Q: The target is a tail assembly chaperone, or possibly one domain of it, and the binder is an antibody Fv. What surface does the binder cover?

Target sequence: MSSKSIEDRKAALFARTSTPVLLQSAATLEALSSPTADQRMVRAWTFDEIERRVGKITLDEEPEFERVYDETDSYLAALVALRPQLAK

Starting heavy and light chains: VH: QVQLVQSGAEVKKPGASVKVSCKASGYTKKYLYLNWVRQAPGQGLEWMGWIYLKLEITNYAQKVQGRVTMTADTSTSTAYMDLRSLRSDDTAVYYCARNGIPENDETVFVTDVWGQGTTVTVSS VL: DIVMTQTPLSLSVTPGQPASISCKSSQSLLHSNGKTYLYWYLQKPGQPPQLLIYEVSNRFSGVPDRFSGSGSGTDFTLKISRVEAEDVGIYYCMQRIVYPLTFGQGTKVEIK

Co-folded model of the target and the binder:
Amino acid sequence: MSSKSIEDRKAALFARTSTPVLLQSAATLEALSSPTADQRMVRAWTFDEIERRVGKITLDEEPEFERVYDETDSYLAALVALRPQLAK
Amino acid sequence: QVQLVQSGAEVKKPGASVKVSCKASGYTKKYLYLNWVRQAPGQGLEWMGWIYLKLEITNYAQKVQGRVTMTADTSTSTAYMDLRSLRSDDTAVYYCARNGIPENDETVFVTDVWGQGTTVTVSS
Amino acid sequence: DIVMTQTPLSLSVTPGQPASISCKSSQSLLHSNGKTYLYWYLQKPGQPPQLLIYEVSNRFSGVPDRFSGSGSGTDFTLKISRVEAEDVGIYYCMQRIVYPLTFGQGTKVEIK
């Protein structure tokens, strides 16, 4: 499967999905205790799309990201902390 | 001590796929990025991407985008790198490597622990 | 991509003598946060790379004080004040300011 085909499928999946809806989906997917293979794939795609919209965590941000993640036990909470536009 | 232990050497033909594993043992932080880096014979190091194991969030180097899939099994702290459509120039030693925070500098990550490497040979 | 260029590519040193390795980047490695994302690794024969220096000049845990790093912007230097037999191998500089992470082509250090 080519990377272009995967990217086209991702784009179609999120084409009309608002950022607030993506955040709800990400929270639900992160909370899953025993996700299926499909749920794991959609979870990874959902977080990737959120980061595409607001900017991926940069190398200089990784230590602070890890500290917030350790406090909250949530990748999403740590991402929102470093991307405050998501909290709006 | 944290150690990264990789799967054994592989010999493949062009067009095949290879899947290399990397198991973390010892102390492992809750949050774990693993880098994949390869080294062709007599050449330097080339970063291929990283994976955050828990959520399988990935970042792939453009050169291998579309041919690589990185996955993880969090119950065993094991990462996998699957490289497809192999070519002779994919012959290399493949390393996994994790980031850590230096003891006296909590503001940075460094790539401090490397696996022993997995030799992949692609020949007709 | 940021290109990392090392000189020399090979260095033959008498034991106990100093060695110096240059690394130049195609773009500044200085981030707006004031940090410079330049790192040095040593790959001893038959081993994976090991971290020597992080952020230009900070020695990683367990690295002897005969290793020192310096530089700024796009020009960096690794120095070994007195080369020992255990220092042989290939030295790489690496940048972590942007993806993809990129390495210099390596400098092979040998004892003559």

A: It covers a largely helical surface. One part presents the target's Arg40, Arg43, Phe47 and Tyr75, and another is an acidic stretch from Leu59 to Asp73 that includes Tyr69. Antibody residues are numbered sequentially along each chain. All structures and effects on binding here come from computation, with nothing measured.

Q: Light-chain Arg96, in CDR-L3, rests against the target's Leu59 and forms a salt bridge with Glu62. Does Arg96→Ile make the antibody a weaker binder?

A: Yes, it is predicted to be weaker. The variant cannot be placed on the target with confidence. Isoleucine has no charge to offer Glu62, so the lost salt bridge is a plausible cause.

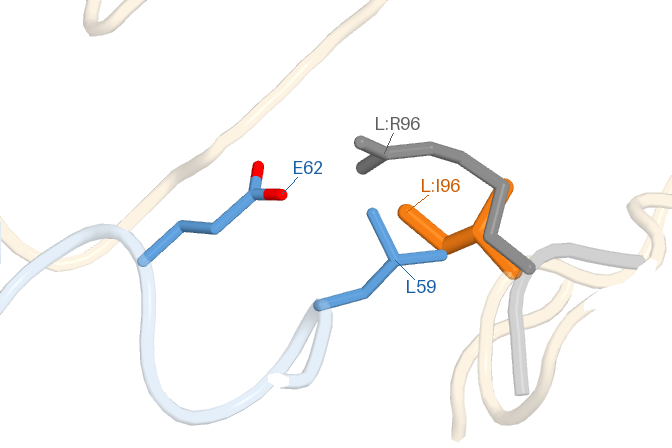
Light-chain Arg96→Ile near the target's Leu59 and Glu62, with the old side chain gray, the new one orange and target residues blue. Throughout, dashed lines are the polar contacts of just the one model drawn; the discussion ignores those that don't recur across predictions.

Q: Heavy-chain Glu56, in CDR-H2, makes a salt bridge with the target's Arg40. Is Glu56→Met likely to harm binding?

A: Yes, the prediction is that it does. No reliable binding arrangement emerges. Methionine has similar reach but is neutral, which suggests that Arg40 needs an acidic partner.

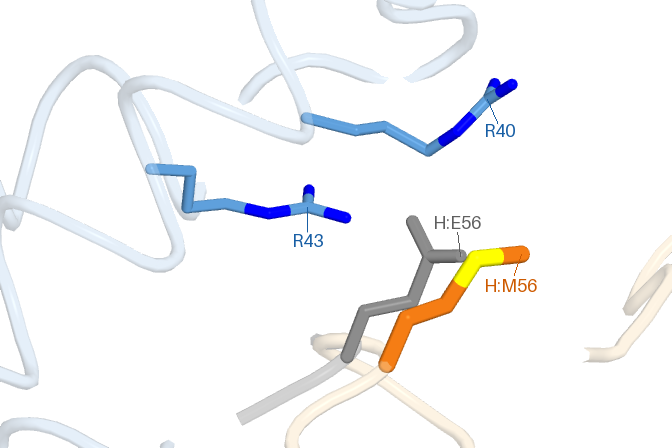
Heavy-chain Glu56→Met beside the target's Arg40 and Arg43.

Q: Heavy-chain Thr58, in the same loop, has no consistent contact with the target. Which way, if any, would Thr58→Val move binding?

A: Predicted binding stays about where it is. Valine makes no lasting contact either, so trading a hydroxyl for a methyl here probably goes unnoticed by the target.

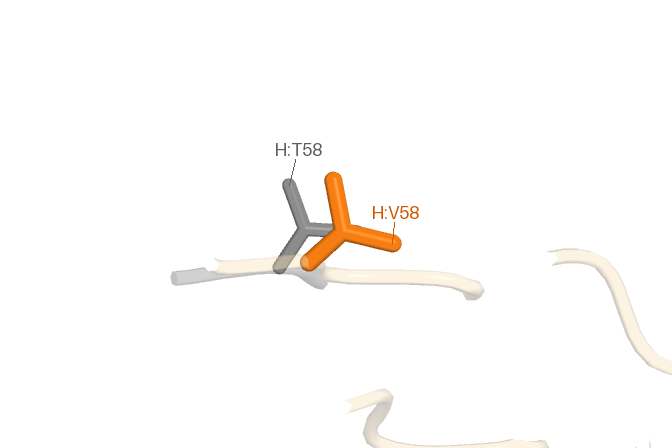
Heavy-chain Thr58→Val, with no target residue close enough to draw.

Q: Heavy-chain Lys54, also in CDR-H2, pairs with the charge of the target's Asp73. Is the Lys54→Phe variant worse at binding than the best design so far?

A: Yes, it is computed to be worse. Its position on the target is uncertain, so there are no contacts to interpret. A bulky, nonpolar ring may be a poor fit for a polar spot beside an aspartate.

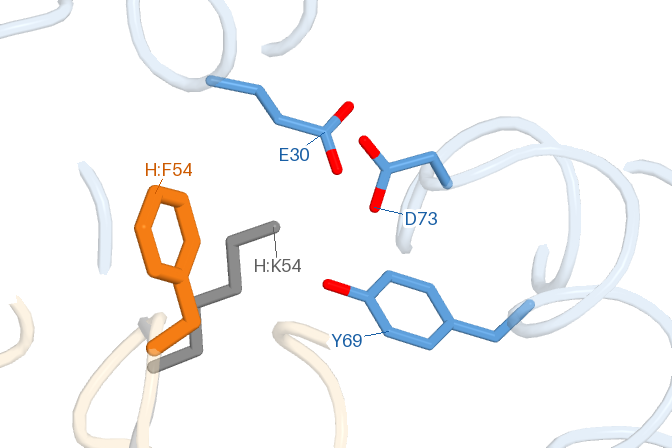
Heavy-chain Lys54→Phe with the target's Glu30, Tyr69 and Asp73.

Q: Heavy-chain Lys30, in CDR-H1, lies against the target's Tyr69. How does predicted affinity change with Lys30→Ser?

A: Predicted affinity holds steady. The short serine only grazes Tyr69 and Asp70, which implies that the lysine's contact contributes little.

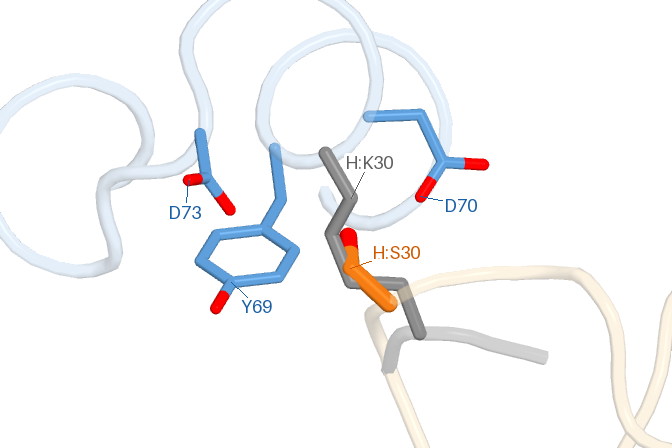
Heavy-chain Lys30→Ser near the target's Tyr69, Asp70 and Asp73.

Q: Heavy-chain Val108, in CDR-H3, just brushes the target's Pro63. Does Val108→Phe weaken binding?

A: No, modelled binding is essentially unchanged. Phenylalanine reaches Pro63 just as lightly, so the added bulk apparently finds nothing to fill.

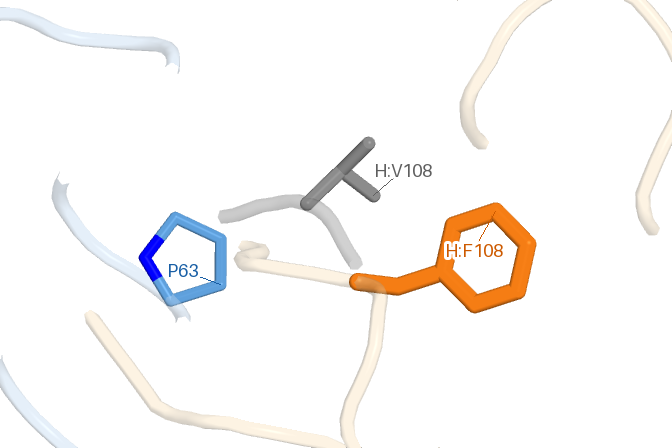
Heavy-chain Val108→Phe beside the target's Pro63.

Q: Light-chain Ile97, in CDR-L3, makes slight contact with the target's Leu59. Is Ile97→Ala likely to be harmful?

A: No, it is expected to be neutral. Alanine keeps a glancing contact with Leu59, so the larger side chain seems dispensable. Elsewhere, heavy-chain Tyr52 stops packing against the target's Tyr69, at no evident cost.

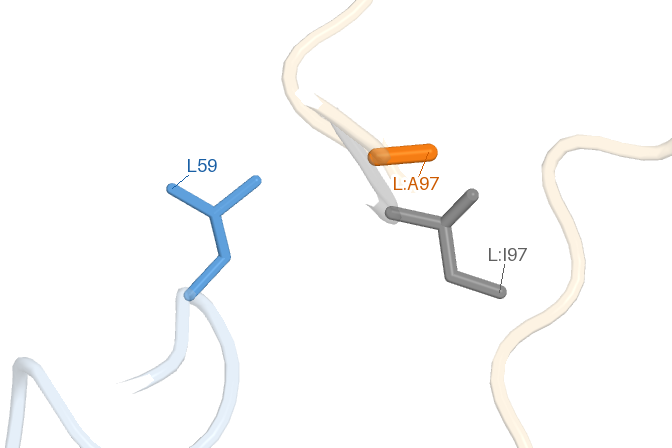
Light-chain Ile97→Ala beside the target's Leu59.

Q: Heavy-chain Leu55, in CDR-H2, nestles against the target's Arg43, Phe47 and Tyr75. In what direction would Leu55→Met move binding?

A: In neither direction, by the prediction. Methionine meets the same residues, and a flexible hydrophobic chain can plausibly cover those aromatic rings as leucine does.

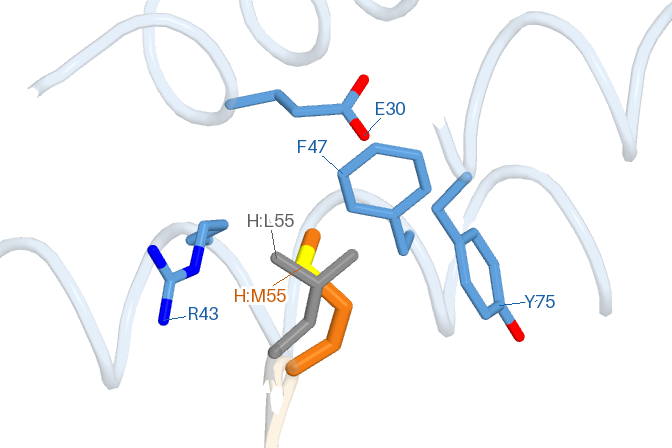
Heavy-chain Leu55→Met among the target's Glu30, Arg43, Phe47 and Tyr75.

Q: Heavy-chain Glu106, in CDR-H3, skims the target's Pro63. Does the Glu106→Pro variant bind worse than the best design so far?

A: No, the two are predicted to be comparable. Proline has no persistent contact with the target, and the faint touch it gives up probably matters little.

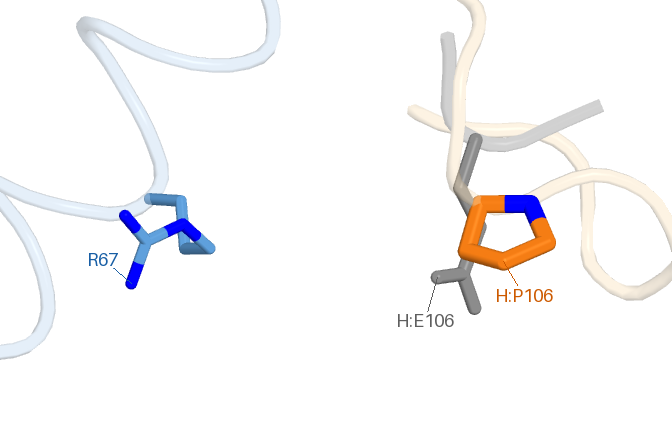
Heavy-chain Glu106→Pro near the target's Arg67.

Q: Back at heavy-chain Thr58, which makes no steady contact, what does Thr58→Gln do to predicted affinity?

A: Predicted affinity stays level. Glutamine does not engage the target either, although heavy-chain Leu32 gains a contact with the target's Phe65. With valine and glutamine both tolerated, position 58 appears to lie outside the working interface.

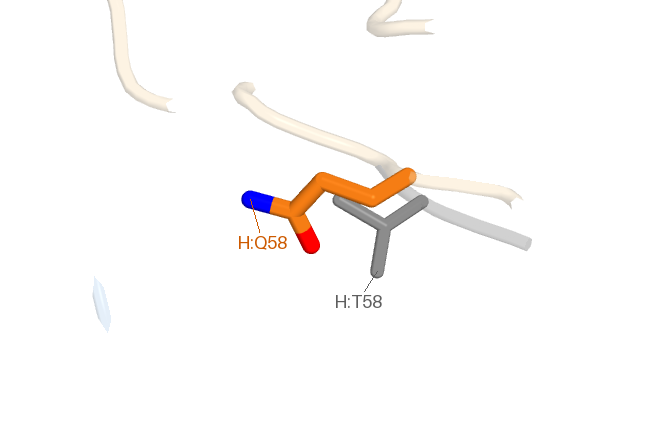
Heavy-chain Thr58→Gln, with no target residue near enough to show.

Q: The best design so far is still the starting one, with heavy-chain Leu55 against the target's Arg43, Phe47 and Tyr75. Does Leu55→Arg make it a weaker binder?

A: Yes, weaker in the prediction, and the complex no longer takes a dependable shape. Arginine would bring a positive charge into a hydrophobic patch and close to Arg43. Since methionine is tolerated, the charge is the likelier problem, though extra length could contribute.

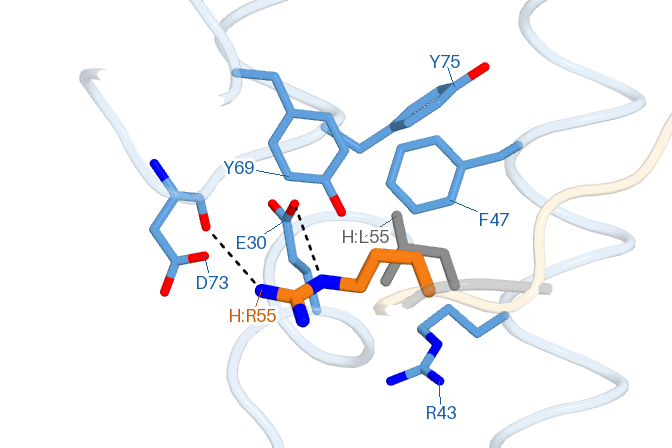
Heavy-chain Leu55→Arg with the target's Glu30, Arg43, Phe47, Tyr69, Asp73 and Tyr75.

Q: Heavy-chain Tyr52, in CDR-H2, hydrogen-bonds to the target's Tyr69 and packs against both Tyr69 and Tyr75. Is Tyr52→Phe likely to hurt binding?

A: No, it is predicted to help greatly, and this variant becomes the best design so far. Phenylalanine keeps both ring contacts and gives up the hydrogen bond. The contacts alone do not explain so large a gain. One possibility is that burying the hydroxyl costs more in lost water interactions than its bond repays.

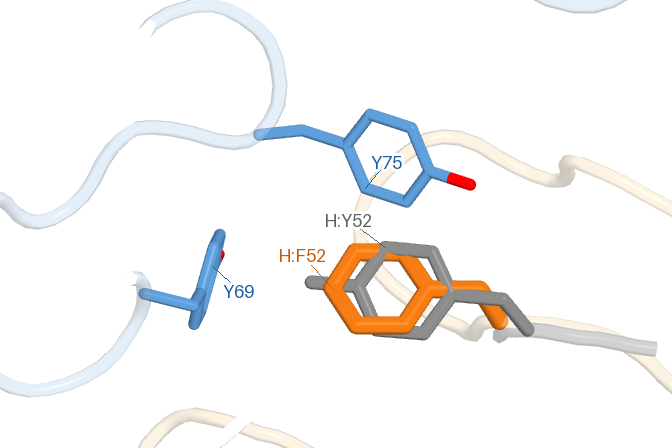
Heavy-chain Tyr52→Phe beside the target's Tyr69 and Tyr75.

Q: With Phe52 in place, heavy-chain Ile101 in CDR-H3 sits against the target's Pro63 and Glu66. Which way would Ile101→Leu move binding?

A: Upward, in the prediction, so Leu101 is carried forward with Phe52. Leucine touches the same residues, leaving the reason unclear. Moving the side chain's branch farther from the backbone may let it or the loop settle more comfortably.

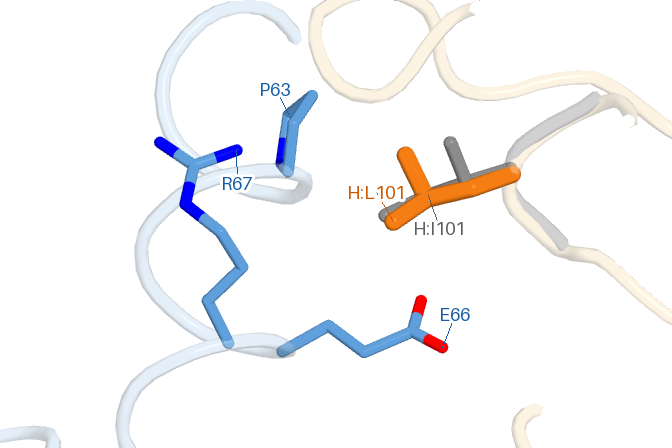
Heavy-chain Ile101→Leu near the target's Pro63, Glu66 and Arg67.

Q: Heavy-chain Glu56 still forms its salt bridge with the target's Arg40. Is the Glu56→Gly variant worse at binding than the best design so far?

A: Yes, it is modelled as worse. Glycine loses the bridge and only brushes Ala44. It may also loosen the loop, but the loss with methionine as well points to the missing negative charge.

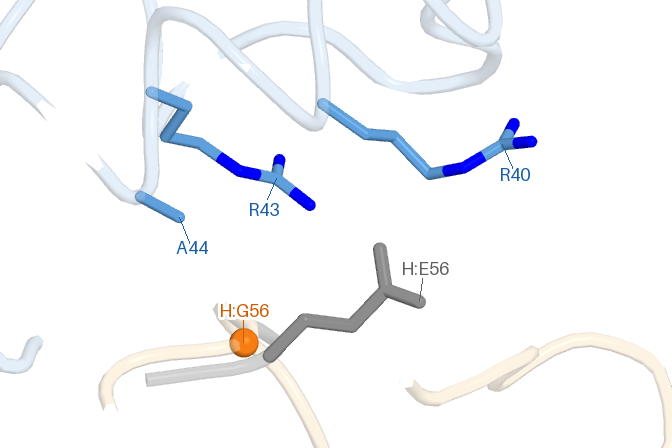
Heavy-chain Glu56→Gly near the target's Arg40, Arg43 and Ala44.

Q: Light-chain Tyr99, in CDR-L3, leans on the target's Leu59 and hydrogen-bonds to Glu62. What happens to predicted affinity with Tyr99→Gly?

A: Predicted affinity falls. Glycine keeps no regular contact with the target. The ring's packing and the hydroxyl's bond disappear together, so either or both could account for the drop.

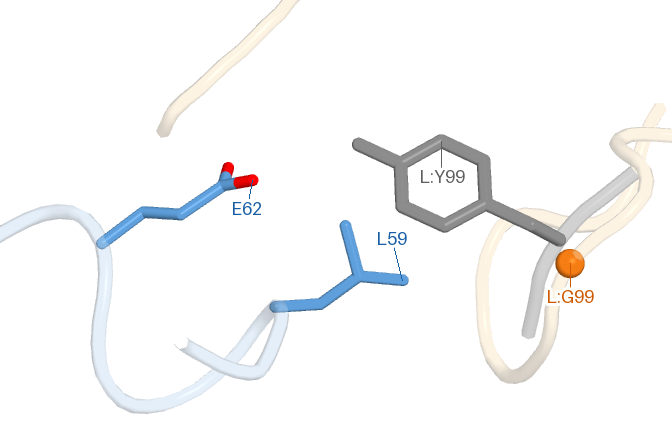
Light-chain Tyr99→Gly near the target's Leu59 and Glu62.

Q: In the best design so far, heavy-chain Lys54 has a backbone hydrogen bond to the target's Arg43 as well as its salt bridge with Asp73. Does Lys54→Leu weaken binding?

A: Yes, it is predicted to be far weaker. Leucine rests against Tyr69 but makes neither polar interaction. Together with the phenylalanine result, this suggests that nonpolar packing is a poor trade for polar contacts here.

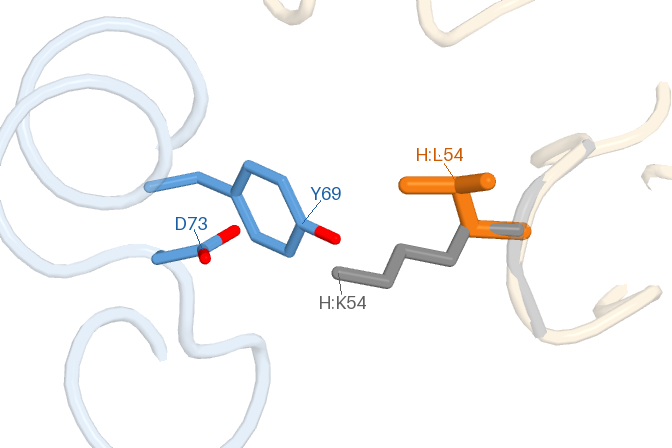
Heavy-chain Lys54→Leu near the target's Tyr69 and Asp73.

Q: Starting from that same heavy-chain lysine, with its links to the target's Arg43 and Asp73, is Lys54→Asn likely to be harmful?

A: No, it is expected to be beneficial, and Asn54 joins the best design so far. Asparagine hydrogen-bonds to the target's Tyr69. New packing also appears between heavy-chain Tyr33 and the target's Glu62, heavy-chain Leu55 and Tyr69, and heavy-chain Ile57 and Ala44.

The Asp73 salt bridge therefore looks dispensable. Lysine and asparagine can both hydrogen-bond through their side chains, unlike phenylalanine and leucine, and the compact asparagine may also let the loop sit closer.

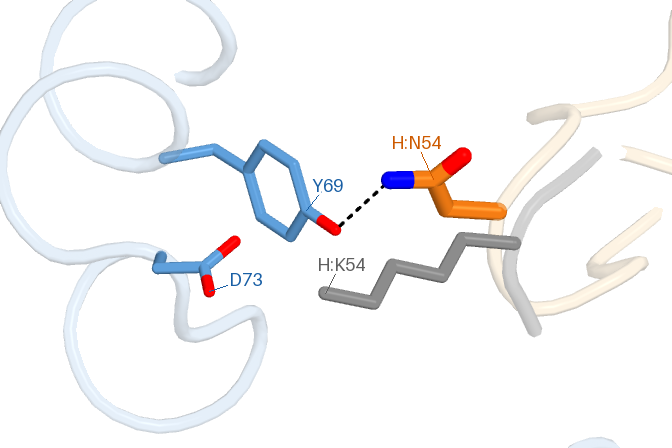
Heavy-chain Lys54→Asn near the target's Tyr69 and Asp73.

Q: Heavy-chain Leu32, in CDR-H1, now lies against the target's Tyr69. In what direction, if any, would Leu32→Asn move binding?

A: Predicted binding goes up, and the substitution is kept. Asparagine retains the contact with Tyr69, adds packing against Glu66, and hydrogen-bonds to both Glu66 and Asp70. Its amide can donate hydrogen bonds to these acidic neighbors, which leucine cannot, and that probably explains the gain.

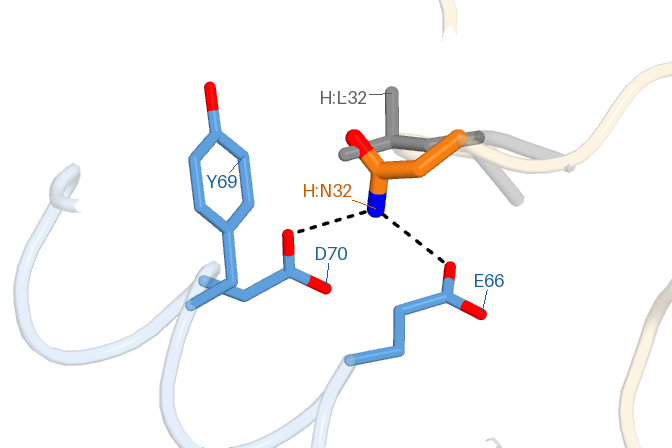
Heavy-chain Leu32→Asn with the target's Glu66, Tyr69 and Asp70.

Q: Which design is best overall?

A: The one combining heavy-chain Leu32→Asn, Tyr52→Phe, Lys54→Asn and Ile101→Leu with the original light chain. It is predicted to bind far better than the starting design, and its interface is modelled with confidence.

Final sequences: VH: QVQLVQSGAEVKKPGASVKVSCKASGYTKKYNYLNWVRQAPGQGLEWMGWIFLNLEITNYAQKVQGRVTMTADTSTSTAYMDLRSLRSDDTAVYYCARNGLPENDETVFVTDVWGQGTTVTVSS VL: DIVMTQTPLSLSVTPGQPASISCKSSQSLLHSNGKTYLYWYLQKPGQPPQLLIYEVSNRFSGVPDRFSGSGSGTDFTLKISRVEAEDVGIYYCMQRIVYPLTFGQGTKVEIK

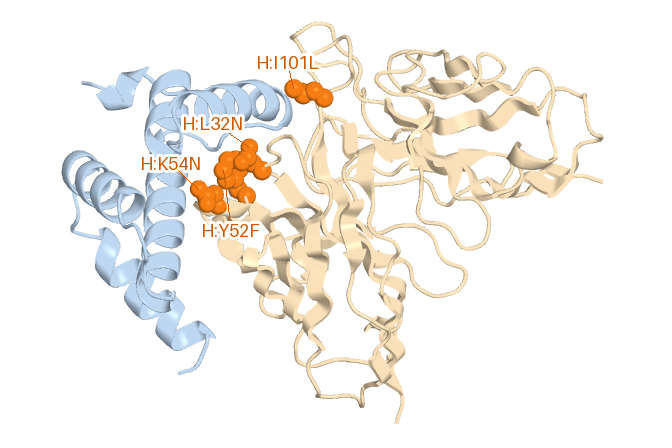
The whole final complex, with the target pale blue, the binder pale orange and side chains that differ from the start shown as orange spheres.

Q: What does this target want from a binder?

A: The predictions favor hydrophobic side chains on its aromatic patch. Heavy-chain Phe52, preferred to tyrosine, meets the target's Phe65, Tyr69 and Tyr75. Leucine or methionine at heavy-chain 55 covers Phe47 and Tyr75, where heavy-chain Ile57 also sits.

Around that patch they favor matched polar partners: heavy-chain Glu56 for the target's Arg40, heavy-chain Asn54 for Tyr69, and heavy-chain Asn32 for Glu66 and Asp70. Light-chain Arg96 and Tyr99 each combine packing on the target's Leu59 with a polar bond to Glu62. Leucine is preferred to isoleucine at heavy-chain 101, though it is not among the final model's clear contacts.

Heavy-chain 30, 58, 106 and 108 and light-chain 97 accept the substitutions tried with little predicted effect. The predictions argue against removing the charge at heavy-chain 56 or light-chain 96, stripping away the side chain of light-chain Tyr99, placing arginine at heavy-chain 55, and putting a large nonpolar residue at heavy-chain 54.